# Reshaping a nanobody against an MmcQ/YjbR family protein

A phenylalanine in a loop of the target, a bacterial MmcQ/YjbR family DNA-binding protein, lies among side chains from all three CDRs of the starting nanobody. Every structure and binding effect described here is a computed estimate, not a measurement.

Target sequence: MNYDSLCKYLEAKPDSRRDMPFGADTLVFKVMGKIFALVAWQADPLTVNLKVDPVEALFLRKQYPAVMAGYHMNKKHWNTVTLDGSIPDAEIQRMIDDSYGLVVKGLSKAQQDRLRMMGWMDDEA

Starting nanobody: EVQLVESGGGLVQPGGSLTLSCAASGSFSSIYMAAWYRQAPGKKRELVAEIGGDGSTNYMDSVKGRFTISRDNAKNSVYLQMNSLRAEDTAVYYCAALLLSSSGDLTLHWGQGTLVTVSS

In silico complex, binder last:
Amino acid sequence: MNYDSLCKYLEAKPDSRRDMPFGADTLVFKVMGKIFALVAWQADPLTVNLKVDPVEALFLRKQYPAVMAGYHMNKKHWNTVTLDGSIPDAEIQRMIDDSYGLVVKGLSKAQQDRLRMMGWMDDEA
Amino acid sequence: EVQLVESGGGLVQPGGSLTLSCAASGSFSSIYMAAWYRQAPGKKRELVAEIGGDGSTNYMDSVKGRFTISRDNAKNSVYLQMNSLRAEDTAVYYCAALLLSSSGDLTLHWGQGTLVTVSS
């Protein structure tokens, strides 16, 4: 998964907002003010930080050498995924979907209802 | 409720120095990343300096060697030391931060701004 395809997938999430608040180094994607992905777009290979269930985080880190505890983040709730070609695109997309879903499930019911009207599919993985 | 509050702005002569402070308050665990922006009248907001969670820093070209960003995690504060100030540094300065909650939520916050005027 390259930069263009990663950004297109992230931007396609319901009500996804792209921002680069911190210079040229970190691109963020938000839903209702909460970040669900951070992209180190100048890194080679490219990396993305994603929110993750703490138990699933441990399984993913064991399964994929390219998945590590969130770099300079809360290691319990965030993973850093290196897009070096070792992880199938479908698995990266599933990790993105899971991150987005975790963030949305932490929003108010009113916010979740607005996202359902925009196409968010609750409980989909 | 999370708030970022800037302080330290004011009127200073060319060649002078100011220290801007940004204090984060409210319910959060840590500051993941922080930055200072500025906006002069009639101009676009521009990134001045940023500091990452690893302590790495980045600066716009026109302030390199004159400005220093730093952070004090124990005080949940971010600082901008501005030396050798020039008239072109006159702007409203804004603090921005990515704050991390104990539940792992990551949110972007902006301060209200503090005015820096460099004038003789």

Numbering runs sequentially along each chain, not by an antibody scheme, and residues belong to the binder unless labelled as the target's. The phenylalanine is target F22. Elsewhere, Y32 rests against target L38, H72 and M73, D105 forms salt bridges with target K34 and K51, and L106 pairs its backbone with that of target I35. Each variant is built on the best design so far, the incumbent.

## 1. N58->K/A96->V

Once N58->K/A96->V is made, the predicted interaction is strengthened. In CDR2, N58 only grazes target D25, whereas the longer, positive lysine forms a salt bridge with it. V96 in CDR3 merely brushes target P21 and F22, so the charge pair is the likelier explanation, though it is not tested alone. Both replacements are kept.

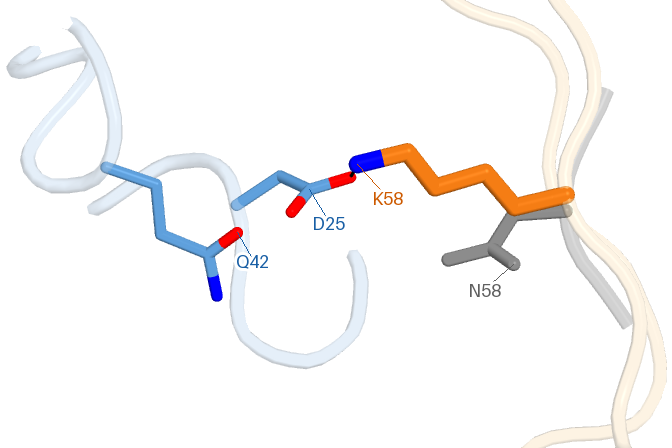
N58->K beside target D25 and Q42, with the old side chain gray, the new one orange and target residues blue. Throughout, dashed lines are the polar contacts of just the one model drawn; a bond that most other predictions lack is treated as absent in the text.

## 2. E50->Y/G104->R/T107->P

One would expect E50->Y/G104->R/T107->P to bind far more weakly than the incumbent. Beforehand, E50 lies against target F22, the G104 backbone hydrogen-bonds to target W78, and T107 touches target K34. The variant cannot be placed reliably, so explanations are tentative: arginine may repel nearby target lysines, or proline may distort CDR3.

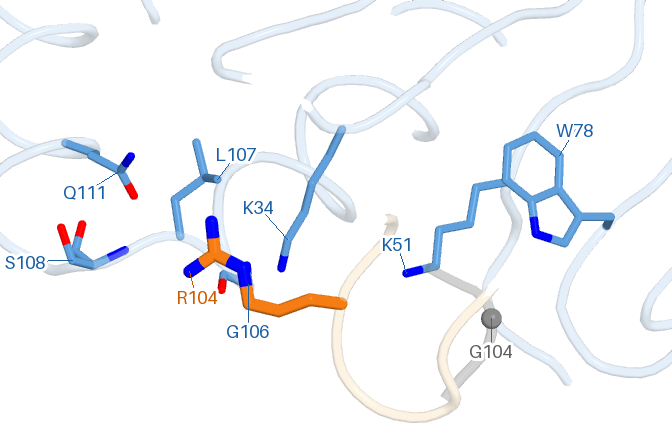
G104->R, laid onto the earlier design's pose, near target K34, K51 and W78.

## 3. Y32->T/A34->I

In the modelled complex, Y32->T/A34->I binds less favorably than the incumbent. In CDR1, Y32 hydrogen-bonds to target N49 and the backbone of target Y71 while resting on target H72 and M73. Threonine, presumably too short, loses the bonds and most of the packing. Position 34 only skims target F22 either way.

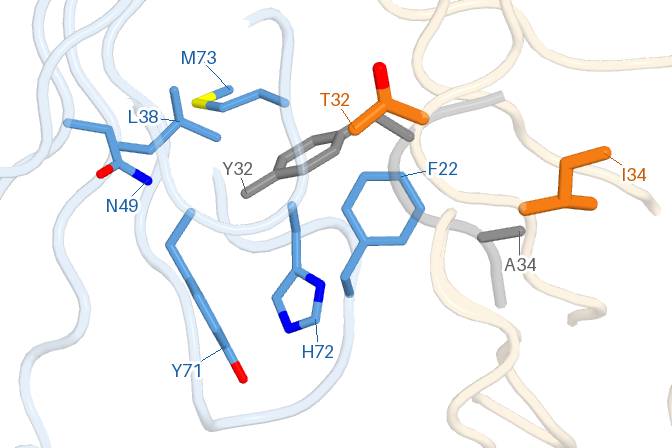
Y32->T/A34->I with target F22, N49, Y71, H72 and M73.

## 4. A34->I/L100->N/L106->I

For A34->I/L100->N/L106->I, the predicted outcome is a large loss of affinity. In the incumbent's CDR3, L100 covers target M73 and N74, and L106 nestles among target I35, L38 and W78. Polar asparagine and beta-branched isoleucine may suit this mostly hydrophobic surface poorly, but there is no dependable structure to confirm it.

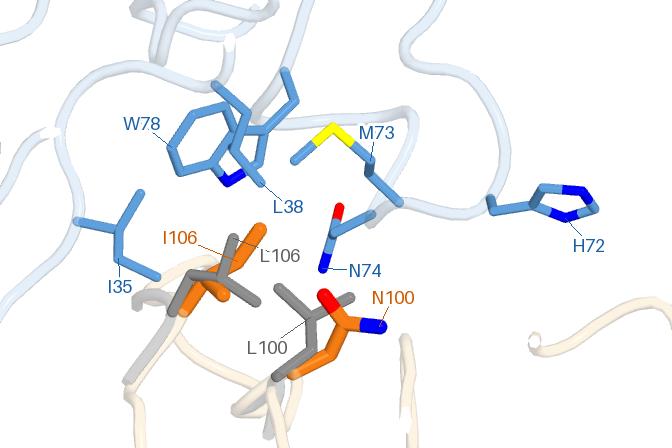
L100->N/L106->I with target I35, L38, M73, N74 and W78.

## 5. G53->P/L98->A

G53->P/L98->A is predicted to be a better binder than the incumbent. Glycine in CDR2 hardly reaches target H72, while the proline ring lies against target Y71 and H72. In CDR3, alanine gives up target I35 but retains target F22, and L108 gains contact with target K30. Proline may steady its loop, and alanine may relieve crowding. Both carry forward.

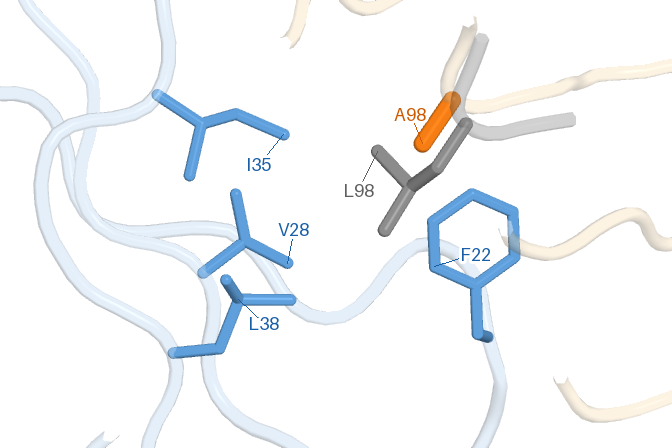
L98->A with target F22, V28, I35 and L38.

## 6. S30->L/E50->W/L106->M

The computed verdict on S30->L/E50->W/L106->M is improved binding. S30 in CDR1 has no lasting partner, but leucine reaches the hydrophobic target M73. Tryptophan touches target F22 less than glutamate does, yet removes a negative charge near target D25. Flexible methionine preserves the contacts of L106.

Meanwhile, Y32 shifts to target N74, and the S102 and S103 backbones gain hydrogen bonds to target H77. The credit cannot be divided, and all three replacements enter the incumbent.

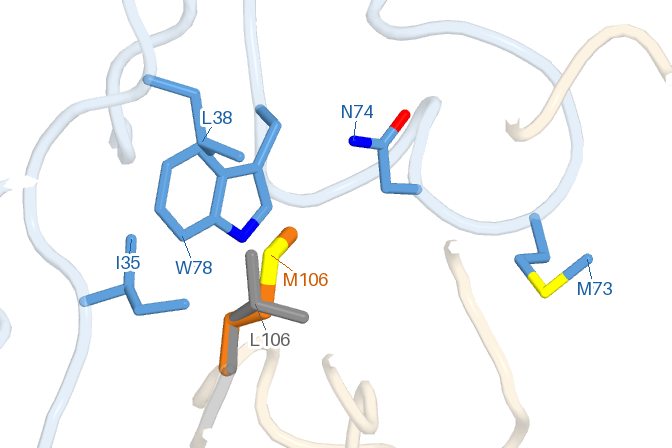
L106->M with target I35, L38 and W78.

## 7. W50->E/K58->N/V96->A

Once W50->E/K58->N/V96->A is made, the modelled interaction is severely undermined. The salt bridge to target D25 becomes a hydrogen bond, and alanine loses most of valine's contact with target F22. Glutamate touches target F22 and bonds to the backbone of target G23, but sits close to target D25. Trading attraction for repulsion plausibly contributes to the loss.

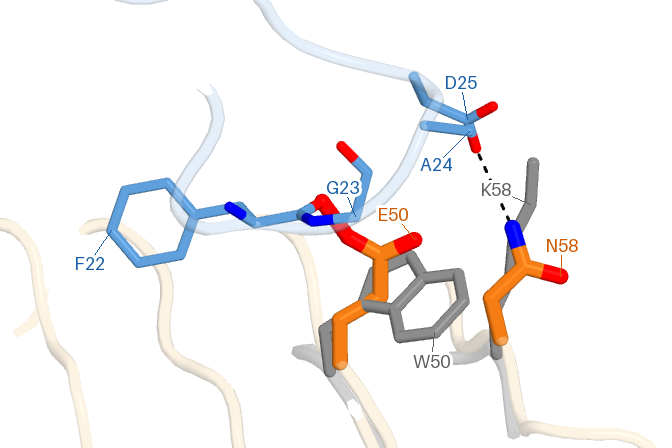
W50->E/K58->N with target F22, G23 and D25.

## 8. Y32->P/L100->G/D105->Y

Y32->P/L100->G/D105->Y would be expected to bind much more weakly than the incumbent. Proline forfeits the hydrogen bond to target N74, and glycine has no side chain to cover target M73 and N74. Y105 touches more of the target, including V103 and G106, but being neutral cannot keep the salt bridges to target K34 and K51.

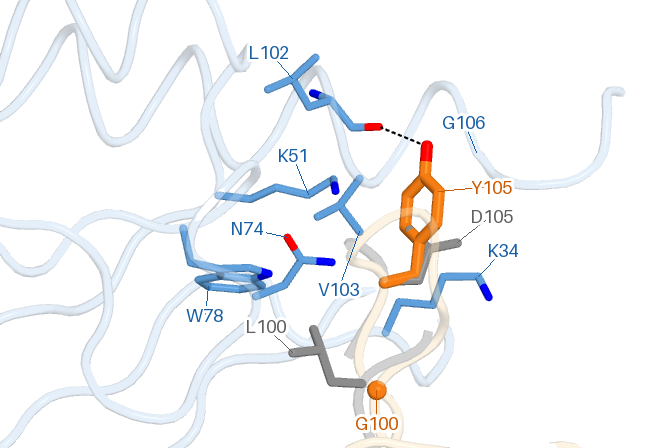
L100->G/D105->Y with target K34, K51, N74 and V103.

## 9. Y32->F/L100->R/D105->E

In the computed complex, Y32->F/L100->R/D105->E binds far less favorably than the incumbent. Phenylalanine still touches target N74 but no longer hydrogen-bonds to it. Arginine bonds to target N74 and the backbone of target M73, while the S102 and S103 bonds to target H77 vanish. Glutamate pairs with target K34 but not target K51, suggesting that length matters here as well as charge.

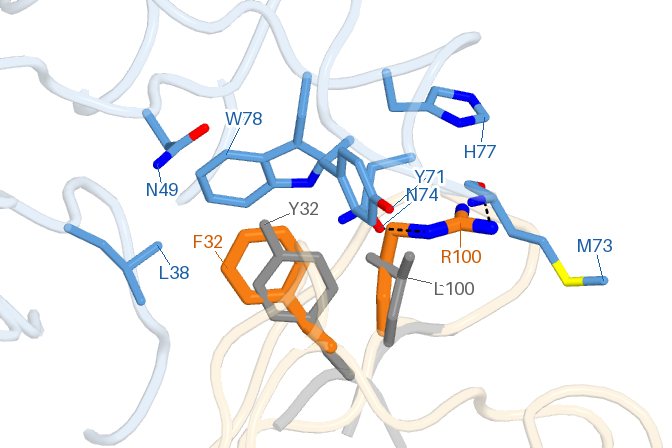
Y32->F/L100->R with target L38, M73, N74, H77 and W78.

## 10. S102->K/M106->I

For S102->K/M106->I, the prediction is a steep drop in affinity. K102 loses the backbone bond to target H77. Isoleucine keeps the backbone pairing with target I35 but no longer reaches target L38, perhaps because a side chain that branches so early fits less well than leucine or methionine.

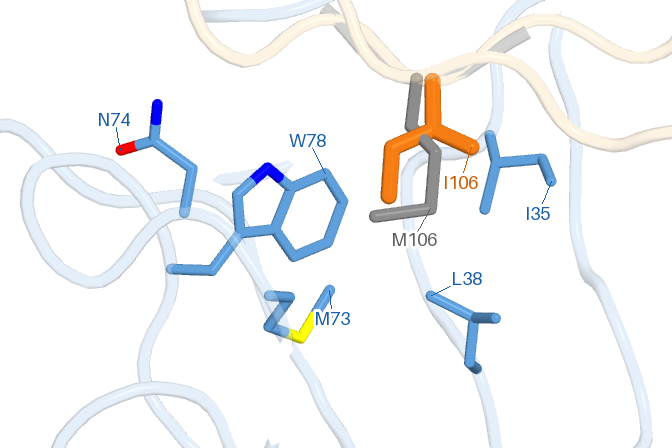
M106->I with target I35, L38 and W78.

## 11. S29->A/L30->S/A98->L

S29->A/L30->S/A98->L is modelled as a worse binder than the incumbent. Position 29 has no stable contact in either form, and S30 lets go of target M73. L98 adds contacts with target I35 and L38, yet the CDR3 bonds to target H77 disappear. The extra bulk may push the loop out of place.

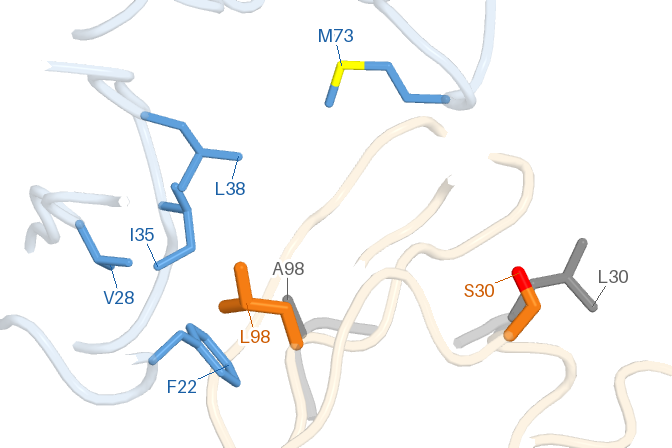
L30->S/A98->L with target F22, I35, L38 and M73.

## 12. G104->L/M106->F

The predicted verdict on G104->L/M106->F is sharply reduced binding. Both positions keep their backbone bonds. Leucine adds contacts with target N74 and H77, and phenylalanine exchanges target L38 for target M73. However, L30 and L100 both lose target M73, so the larger side chains may be displacing useful neighbors.

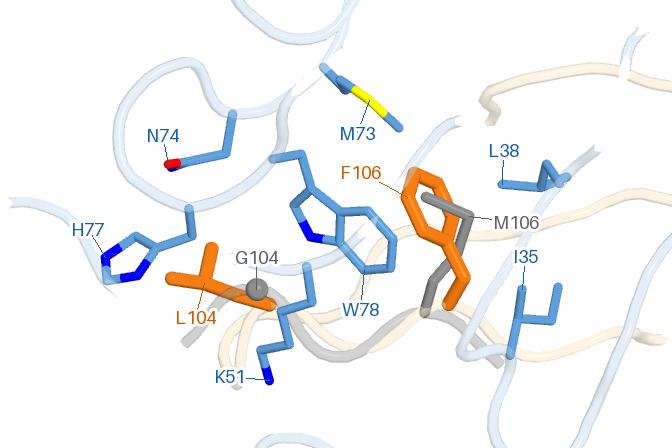
G104->L/M106->F with target I35, L38, M73, H77 and W78.

## 13. L30->T/K58->D/V96->Q

With L30->T/K58->D/V96->Q in place, the computed interaction is greatly weakened. Threonine loses target M73. Aspartate abolishes the salt bridge and probably repels target D25, while polar glutamine only brushes the target F22 ring that valine rests against.

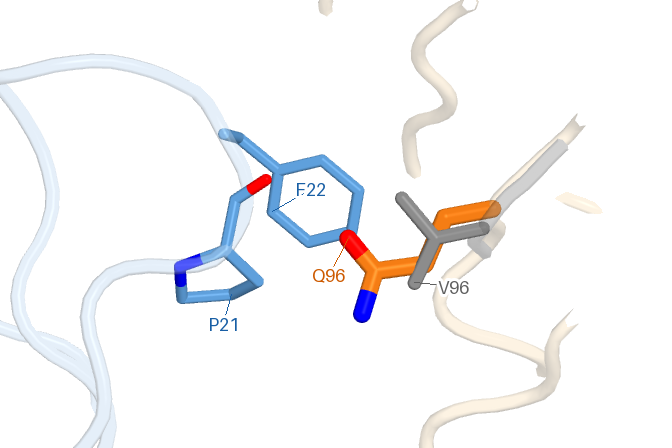
V96->Q with target P21 and F22.

## 14. Y32->N/S103->H

One would expect Y32->N/S103->H to bind more weakly than the incumbent. Asparagine bonds to the backbone of target H72 instead of to target N74, and offers no ring for packing. Positions 102 and 103 both lose their bonds to target H77, possibly because histidine is too bulky for this stretch of CDR3.

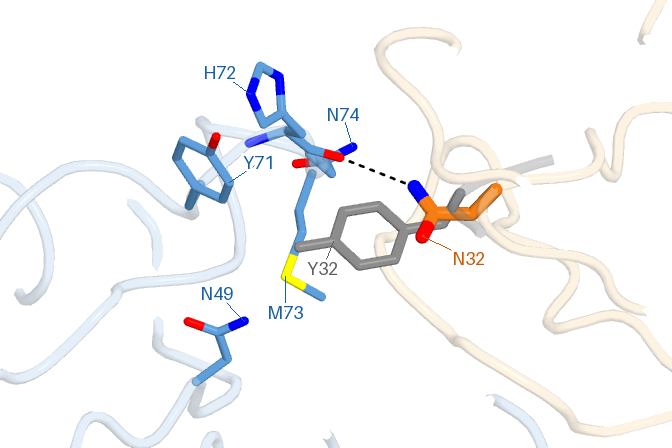
Y32->N with target H72, M73 and N74.

## 15. A97->M/D105->S

In the modelled complex, A97->M/D105->S binds far less favorably than the incumbent. Position 97 scarcely meets target F22 before or after, so contacts say little about its role. Serine leaves a hydrogen bond to target K34 in place of the salt bridges to target K34 and K51, probably a poor exchange.

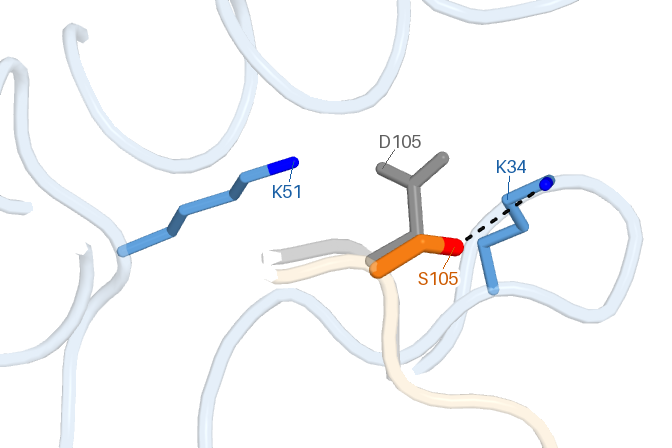
D105->S with target K34 and K51.

## What this target wants from a binder

The best design is variant 6, which carries S30->L/E50->W/G53->P/N58->K/A96->V/L98->A/L106->M. It is predicted to bind far better than the start, with a confidently modelled interface.

Final nanobody: EVQLVESGGGLVQPGGSLTLSCAASGSFSLIYMAAWYRQAPGKKRELVAWIGPDGSTKYMDSVKGRFTISRDNAKNSVYLQMNSLRAEDTAVYYCVAALLSSSGDMTLHWGQGTLVTVSS

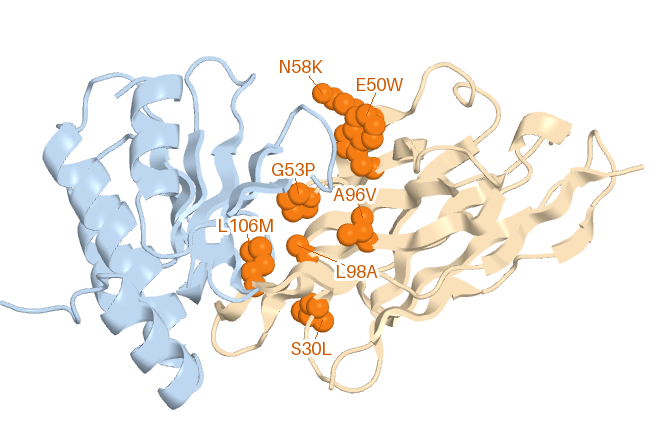
The final complex, with the target pale blue, the binder pale orange and side chains that differ from the start as orange spheres.

Because replacements always come in groups, preferences at single positions are inferences. The predictions favor matched charges: lysine at 58 for target D25, a neutral residue at 50, and aspartate at 105 for target K34 and K51.

They also favor nonpolar side chains of the proper size. M33, V96, a small A98 and L108 surround target F22, L30 and L100 cover target M73, and P53 meets target Y71. Methionine or leucine at 106 spans target I35, L38 and W78. Hydrogen bonds complete the fit, from Y32 to target N74, from framework Y37 to the backbone of target P21, and from the CDR3 backbone to target I35, H77 and W78.

The predictions argue against acids near target D25, polar residues at 30, 96 or 100, bulk at 102 to 104, isoleucine or phenylalanine at 106, and replacing Y32 or D105.